# Side-chain edits to a minibinder against a GST N-terminal domain-containing protein

The target is a GST N-terminal domain-containing protein from Colwelliaceae.

Target sequence: MSKSSYALYHKVHCPYCRQVIAAMKTSNVVLELRDTEKNLAFNKELIEQGGKKQVPCLKITENGQESWLYESGDIINYLNKIA

Starting minibinder sequence: SDEIDEFSPEDLRYIVADSLEDFQEDGKLNAGGELVDVDAFADYLVENRESPPAREMIRALMRYHDHGDEAAFLAVRREHPELVRAYRRWVRER

This is the structural model for those sequences.
Amino acid sequence: MSKSSYALYHKVHCPYCRQVIAAMKTSNVVLELRDTEKNLAFNKELIEQGGKKQVPCLKITENGQESWLYESGDIINYLNKIA
Amino acid sequence: SDEIDEFSPEDLRYIVADSLEDFQEDGKLNAGGELVDVDAFADYLVENRESPPAREMIRALMRYHDHGDEAAFLAVRREHPELVRAYRRWVRER
């Protein structure tokens, strides 16, 4: 019925990013991981489409509509809500 | 209870240094004419994280790292000019 997908823009050594990934594992939510240091196209997407360079950032696509959620605490709360 | 205490010193150092690098690249780290080395200042802040001025600066840099708000960093720098002076003494004495 509805189609939802999630991509996490992150950096491997970022402690806040690790917190989100840990929450993903406990919530059974599948996140596509987009490493902004290894792939500069992801970093460009984050800045140009998301609006800020900060990681972690969750790109949420629901029924064709995209939204960008920043701040690790807010992302974790969101993941817990949809779990 | 304090977010600072939720991270290891190593993780705090990463967060603090990452934020300081952004301010250096934007020309805001040394805007007052004070020269601060990112790695050394990160070490100083983490080592002295029990000191209220250092804790406030760490908190401001953590806030910047996670959501990009530079206002706290600028406020702490304005309110605690002694922090850079203490850092410079620490560098000389190490």

All structures and outcomes described here are computed predictions, and none has been measured.

## Contacts around target P15, Y16 and Q54

The first step, I15R, replaces an isoleucine in binder helix 1 that lies against target P15 and Y16. Predicted binding drops sharply, and the variant cannot be placed on the target with confidence. The proline and tyrosine rings probably need a compact nonpolar partner, which a long, charged arginine cannot be.

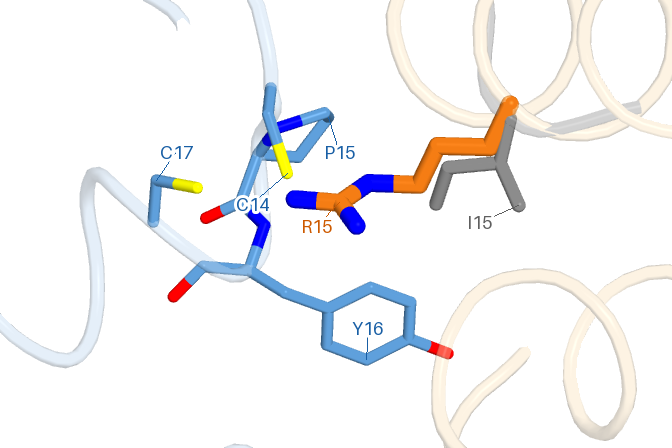
I15R overlaid on the earlier pose, with the old side chain gray, the new one orange and target C14, P15, Y16 and C17 blue. Here and below, any dashes link polar atoms that lie close in one sampled model; the description keeps to bonds found in a majority of the models.

F7N alters a binder loop residue whose ring touches target P15, Y16 and Q19. The predicted affinity falls far below that of the running best, still the starting design. No reliable pose emerges, perhaps because a small polar amide cannot cover the surface that phenylalanine buries.

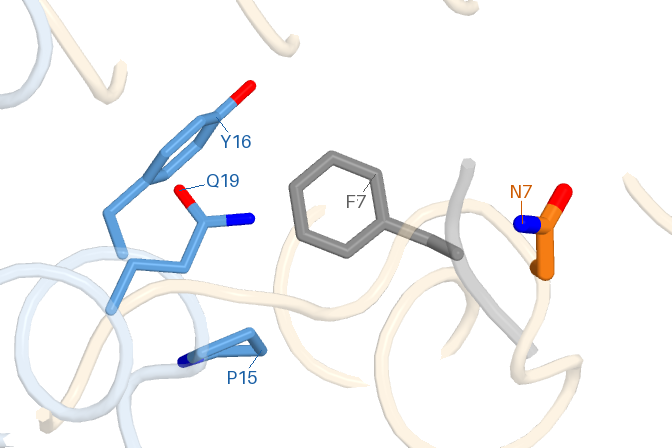
F7N overlaid on the earlier pose, beside target P15, Y16 and Q19.

E3I removes a binder loop glutamate that both rests on target Y16 and hydrogen bonds to it. The edit appears detrimental to modelled binding. Isoleucine only grazes the tyrosine and has no polar group to keep the bond, which may explain the loss.

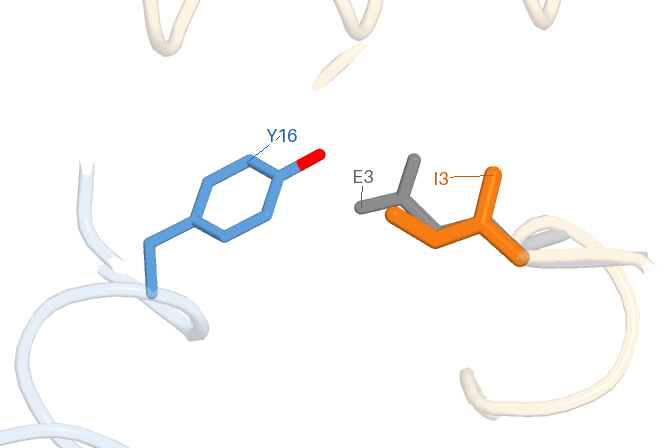
E3I beside target Y16.

In binder helix 3, Y64N replaces a tyrosine that just reaches target Q54. Predicted binding is impaired. The asparagine forms a backbone hydrogen bond with that glutamine, but binder F7 loses target Q19, and binder H67 loses its backbone hydrogen bond to target K52. The tyrosine may help support the binder's own fold.

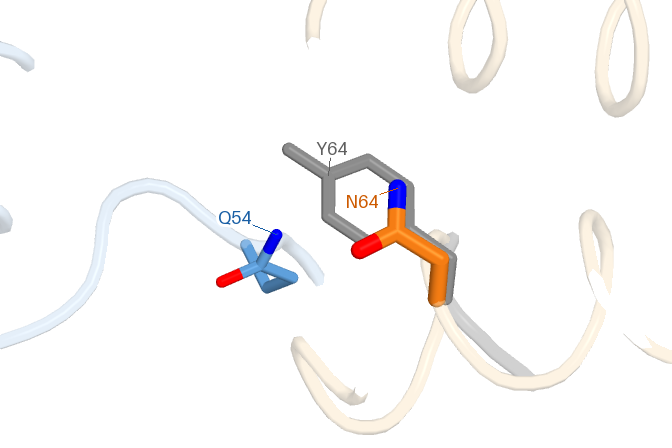
Y64N beside target Q54.

F7L puts leucine in place of the binder ring that meets target P15, Y16 and Q19. Once it is introduced, the modelled interaction weakens. The variant's placement is uncertain, suggesting that nonpolar character alone is not enough here.

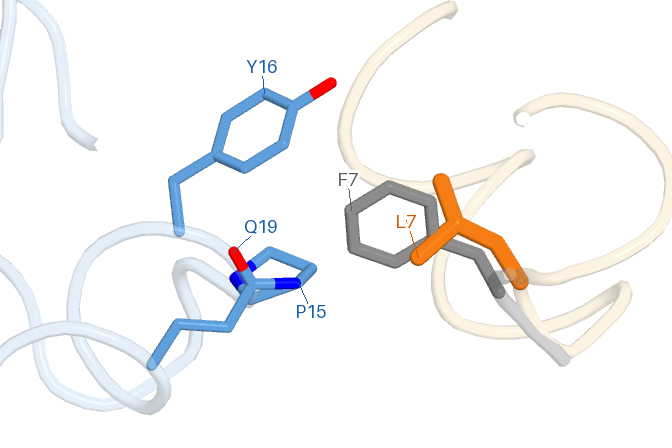
F7L with target P15, Y16 and Q19.

## The target surface from K11 to Y16

Y14W enlarges an aromatic residue of binder helix 1 that sits on target H13, C14 and P15. The edit is predicted to benefit binding, and the variant becomes the running best. Tryptophan keeps those contacts and also reaches target K11, which now forms a salt bridge with binder D18. The broader ring and the new charge pair probably outweigh two losses: the contact of binder F7 with target Q19, and the backbone bond of binder H67 to target K52.

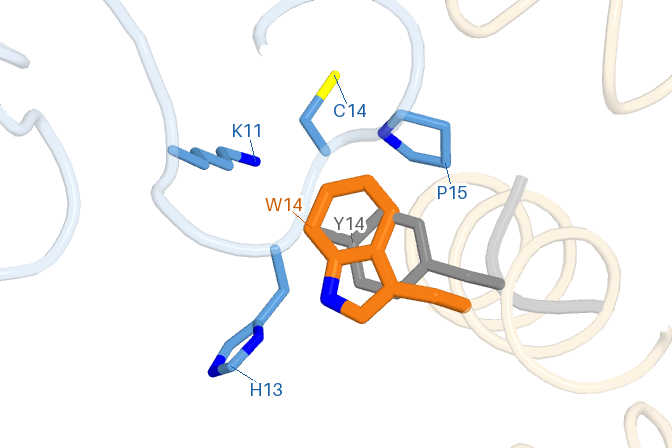
Y14W with target K11, H13, C14 and P15.

W14E exchanges that tryptophan, which spans target K11, H13, C14 and P15, for an acid. Computed binding drops. Glutamate touches only the proline, and binder D18 loses its salt bridge. The contacts given up in the previous step return, so they seem to matter less than coverage by a ring.

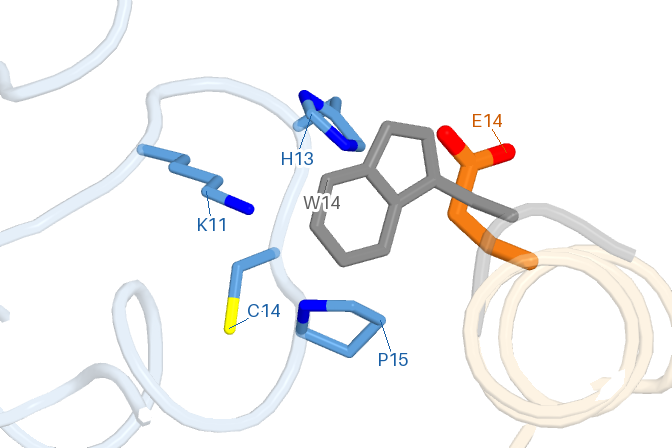
W14E with target K11, H13, C14 and P15.

F7L is next made in the Y14W background, where binder F7 touches target P15 and Y16. The predicted affinity trails that of the running best by a wide margin. Leucine merely brushes both residues, although binder E3 settles against target Y16. A shorter, branched side chain probably lacks the reach and flat face of phenylalanine.

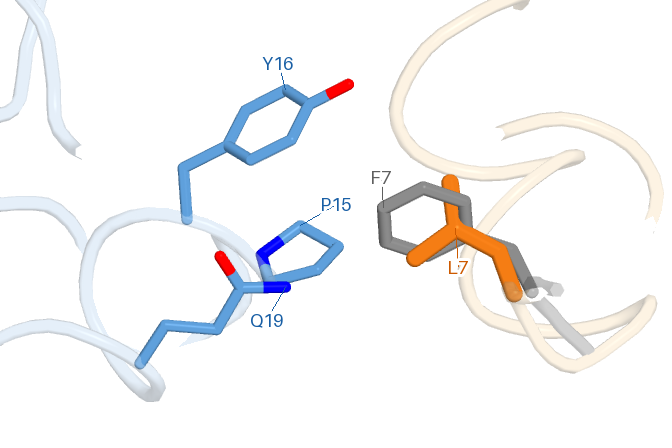
F7L in the Y14W background, with target P15, Y16 and Q19.

## Binder loops and the target's P15 helix

R49I changes a binder loop arginine that has no lasting contact with the target. It appears beneficial to predicted binding and is carried forward, making Y14W/R49I the running best. Isoleucine likewise stays clear of the target, while binder D26 gains a salt bridge with target K53. An indirect effect on the binder's conformation is possible, but the contacts do not establish the cause.

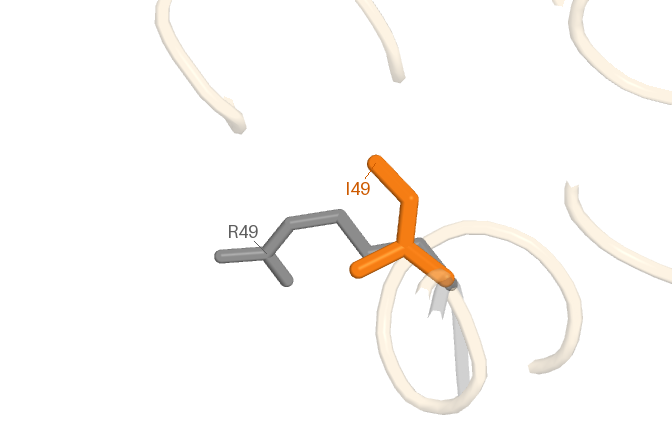
R49I, with no target residue near enough to be drawn.

F7M places a flexible methionine where the binder's phenylalanine meets target P15 and Y16. Modelled binding is impaired. Methionine holds the tyrosine but loses the proline; elsewhere, binder E3 gains contact with target Y16 and binder D26 loses its salt bridge. As with asparagine and leucine, the likely shortcoming is the absence of a ring that spans both target residues.

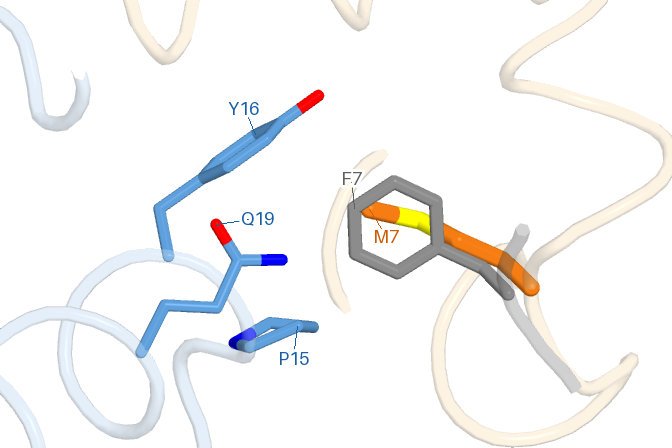
F7M with target P15, Y16 and Q19.

D11W replaces an aspartate in binder helix 1 that rests on target P15 and forms a salt bridge with target R18. With this edit, the predicted interaction weakens greatly. No dependable pose is found. Tryptophan cannot supply the negative charge and may also be too bulky for the site.

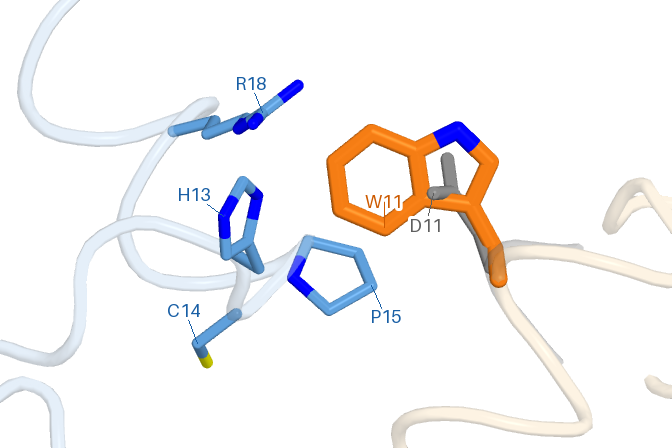
D11W with target H13, C14, P15 and R18.

## Charged and polar contacts of binder helix 1

Further along the helix, D22P removes a binder aspartate that, in the running best, only lightly touches target K53 and Q54. The edit is predicted to be strongly detrimental to binding. Proline keeps a marginal contact with the lysine, whose salt bridge to binder D26 disappears. Because proline lacks a backbone amide hydrogen, it probably distorts the helix that presents several interface residues.

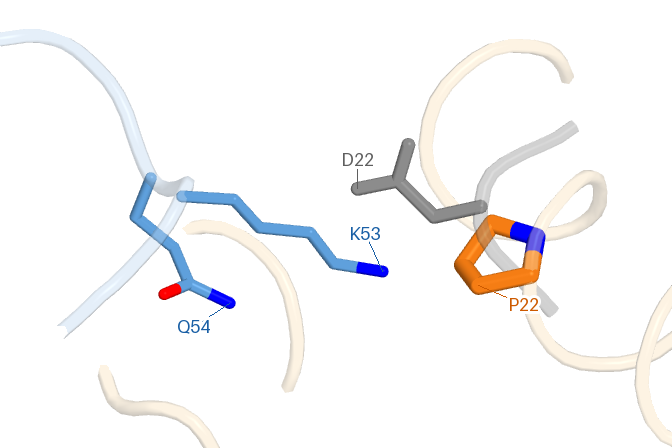
D22P with target K53 and Q54.

D11H substitutes histidine for the binder aspartate that engages target P15 and R18. Computed binding drops steeply, and again the complex has no trustworthy arrangement. Histidine is smaller than tryptophan, yet both fare poorly, which points to the lost acid as a shared cause without excluding crowding.

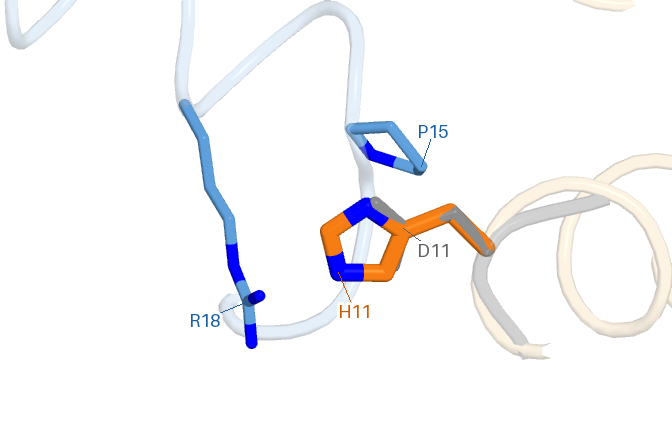
D11H with target P15 and R18.

## Binder helix 3 and its target partners

H67N edits a binder histidine that lies against target E71 and hydrogen bonds to it. The expected affinity is far below that of the running best. Asparagine stays in contact with the glutamate but loses the bond, gaining a backbone hydrogen bond to target K52. Meanwhile, target K53 switches its salt bridge from binder D26 to D22. The histidine's bond to the acid is plausibly worth more than what replaces it.

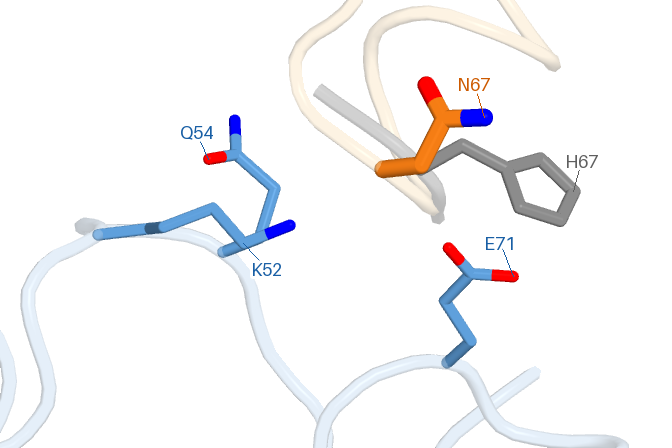
H67N with target K52, Q54 and E71.

D66G strips away a binder side chain at a position that contacts target Y16 and E71 and hydrogen bonds to both the side chain and backbone of target S72. It appears highly detrimental to modelled binding. The variant cannot be positioned reliably. Glycine probably removes a polar anchor and may loosen the helix as well.

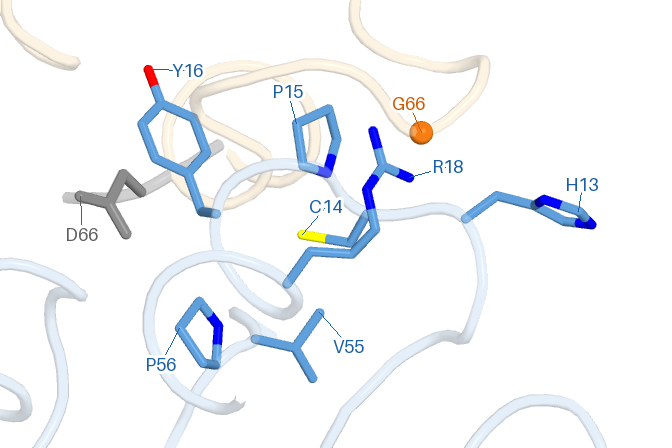
D66G overlaid on the earlier pose, with target residues including C14, P15, Y16, V55 and P56.

H65Q changes the neighbouring binder histidine, which touches target C14. Predicted binding is improved, and Y14W/R49I/H65Q becomes the running best. Glutamine lies against target Y16 instead, binder H67 regains its backbone bond to target K52, and binder D26 loses its bridge to target K53. The flexible amide may let helix 3 seat more comfortably, and the lost bridge seems dispensable.

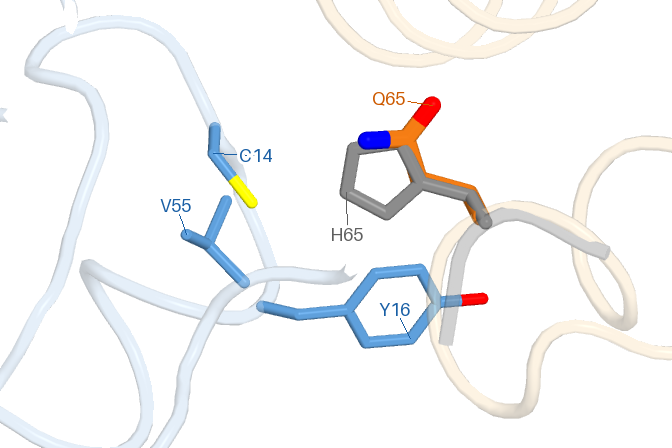
H65Q with target C14, Y16 and V55.

## Binder position 14 and the target's H13 loop

W14N puts a small amide in place of the binder tryptophan covering target K11, H13, C14 and P15. Once it is introduced, the computed interaction weakens greatly. Asparagine makes no persistent target contact, and binder H67 loses its backbone bond to target K52. Binder D18 no longer sits close to the like-charged target E37, but any relief apparently cannot offset the lost packing.

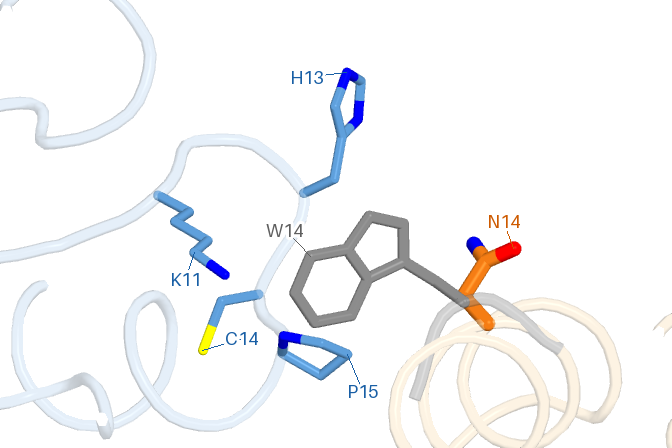
W14N with target K11, H13, C14 and P15.

W14I offers the same target patch a branched nonpolar residue instead of tryptophan. The edit is predicted to be very harmful to binding. Isoleucine reaches only target P15, and binder D18 parts from both target K11 and E37. New contacts of binder E3 with target Y16 and binder F7 with target Q19 do not compensate. Across the variants at position 14, a broad aromatic surface seems to matter more than hydrophobicity alone.

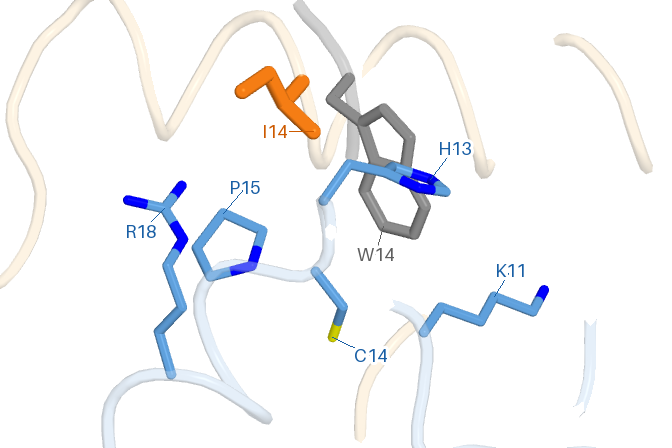
W14I with target K11, H13, C14, P15 and R18.

## The interface as a whole

The best design overall carries Y14W/R49I/H65Q. It is predicted to bind far better than the starting design, and its interface is modelled with confidence.

Final sequence: SDEIDEFSPEDLRWIVADSLEDFQEDGKLNAGGELVDVDAFADYLVENIESPPAREMIRALMRYQDHGDEAAFLAVRREHPELVRAYRRWVRER

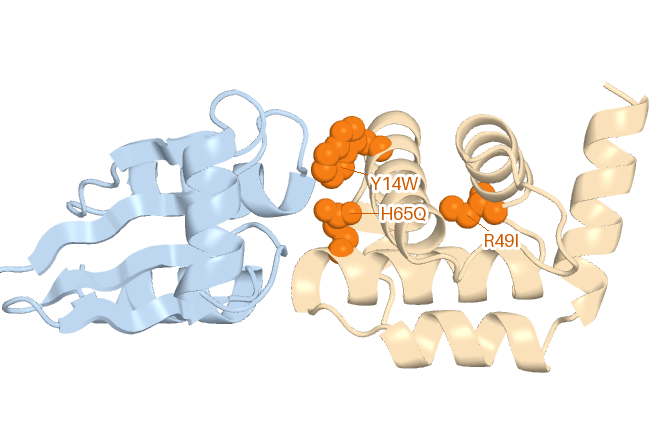
The final complex, with the target pale blue, the binder pale orange and the side chains changed by Y14W/R49I/H65Q as orange spheres.

The predictions favor a binder that covers target P15 and Y16 with phenylalanine at position 7 and a nonpolar residue such as isoleucine at 15. A large aromatic at binder position 14 extends this cover across target K11, H13 and C14, with tryptophan the best of those tried.

Around this core, they favor specific polar partners: binder D11 for target R18, binder D66 for target S72, and binder H67 for target E71. Binder D18 and D22 add salt bridges to target K11 and K53, although the former also lies near the like charge of target E37. Elsewhere in the binder, glutamine is preferred to histidine at 65, tyrosine to asparagine at 64, and glutamate to isoleucine at 3. Isoleucine at 49 is favored without steadily touching the target.

The changes that the predictions argue against are removing the binder's rings at 7 or 14, placing arginine at 15, giving up the acids at 11 or 66, trading the histidine at 67 for asparagine, and introducing proline into helix 1 at 22.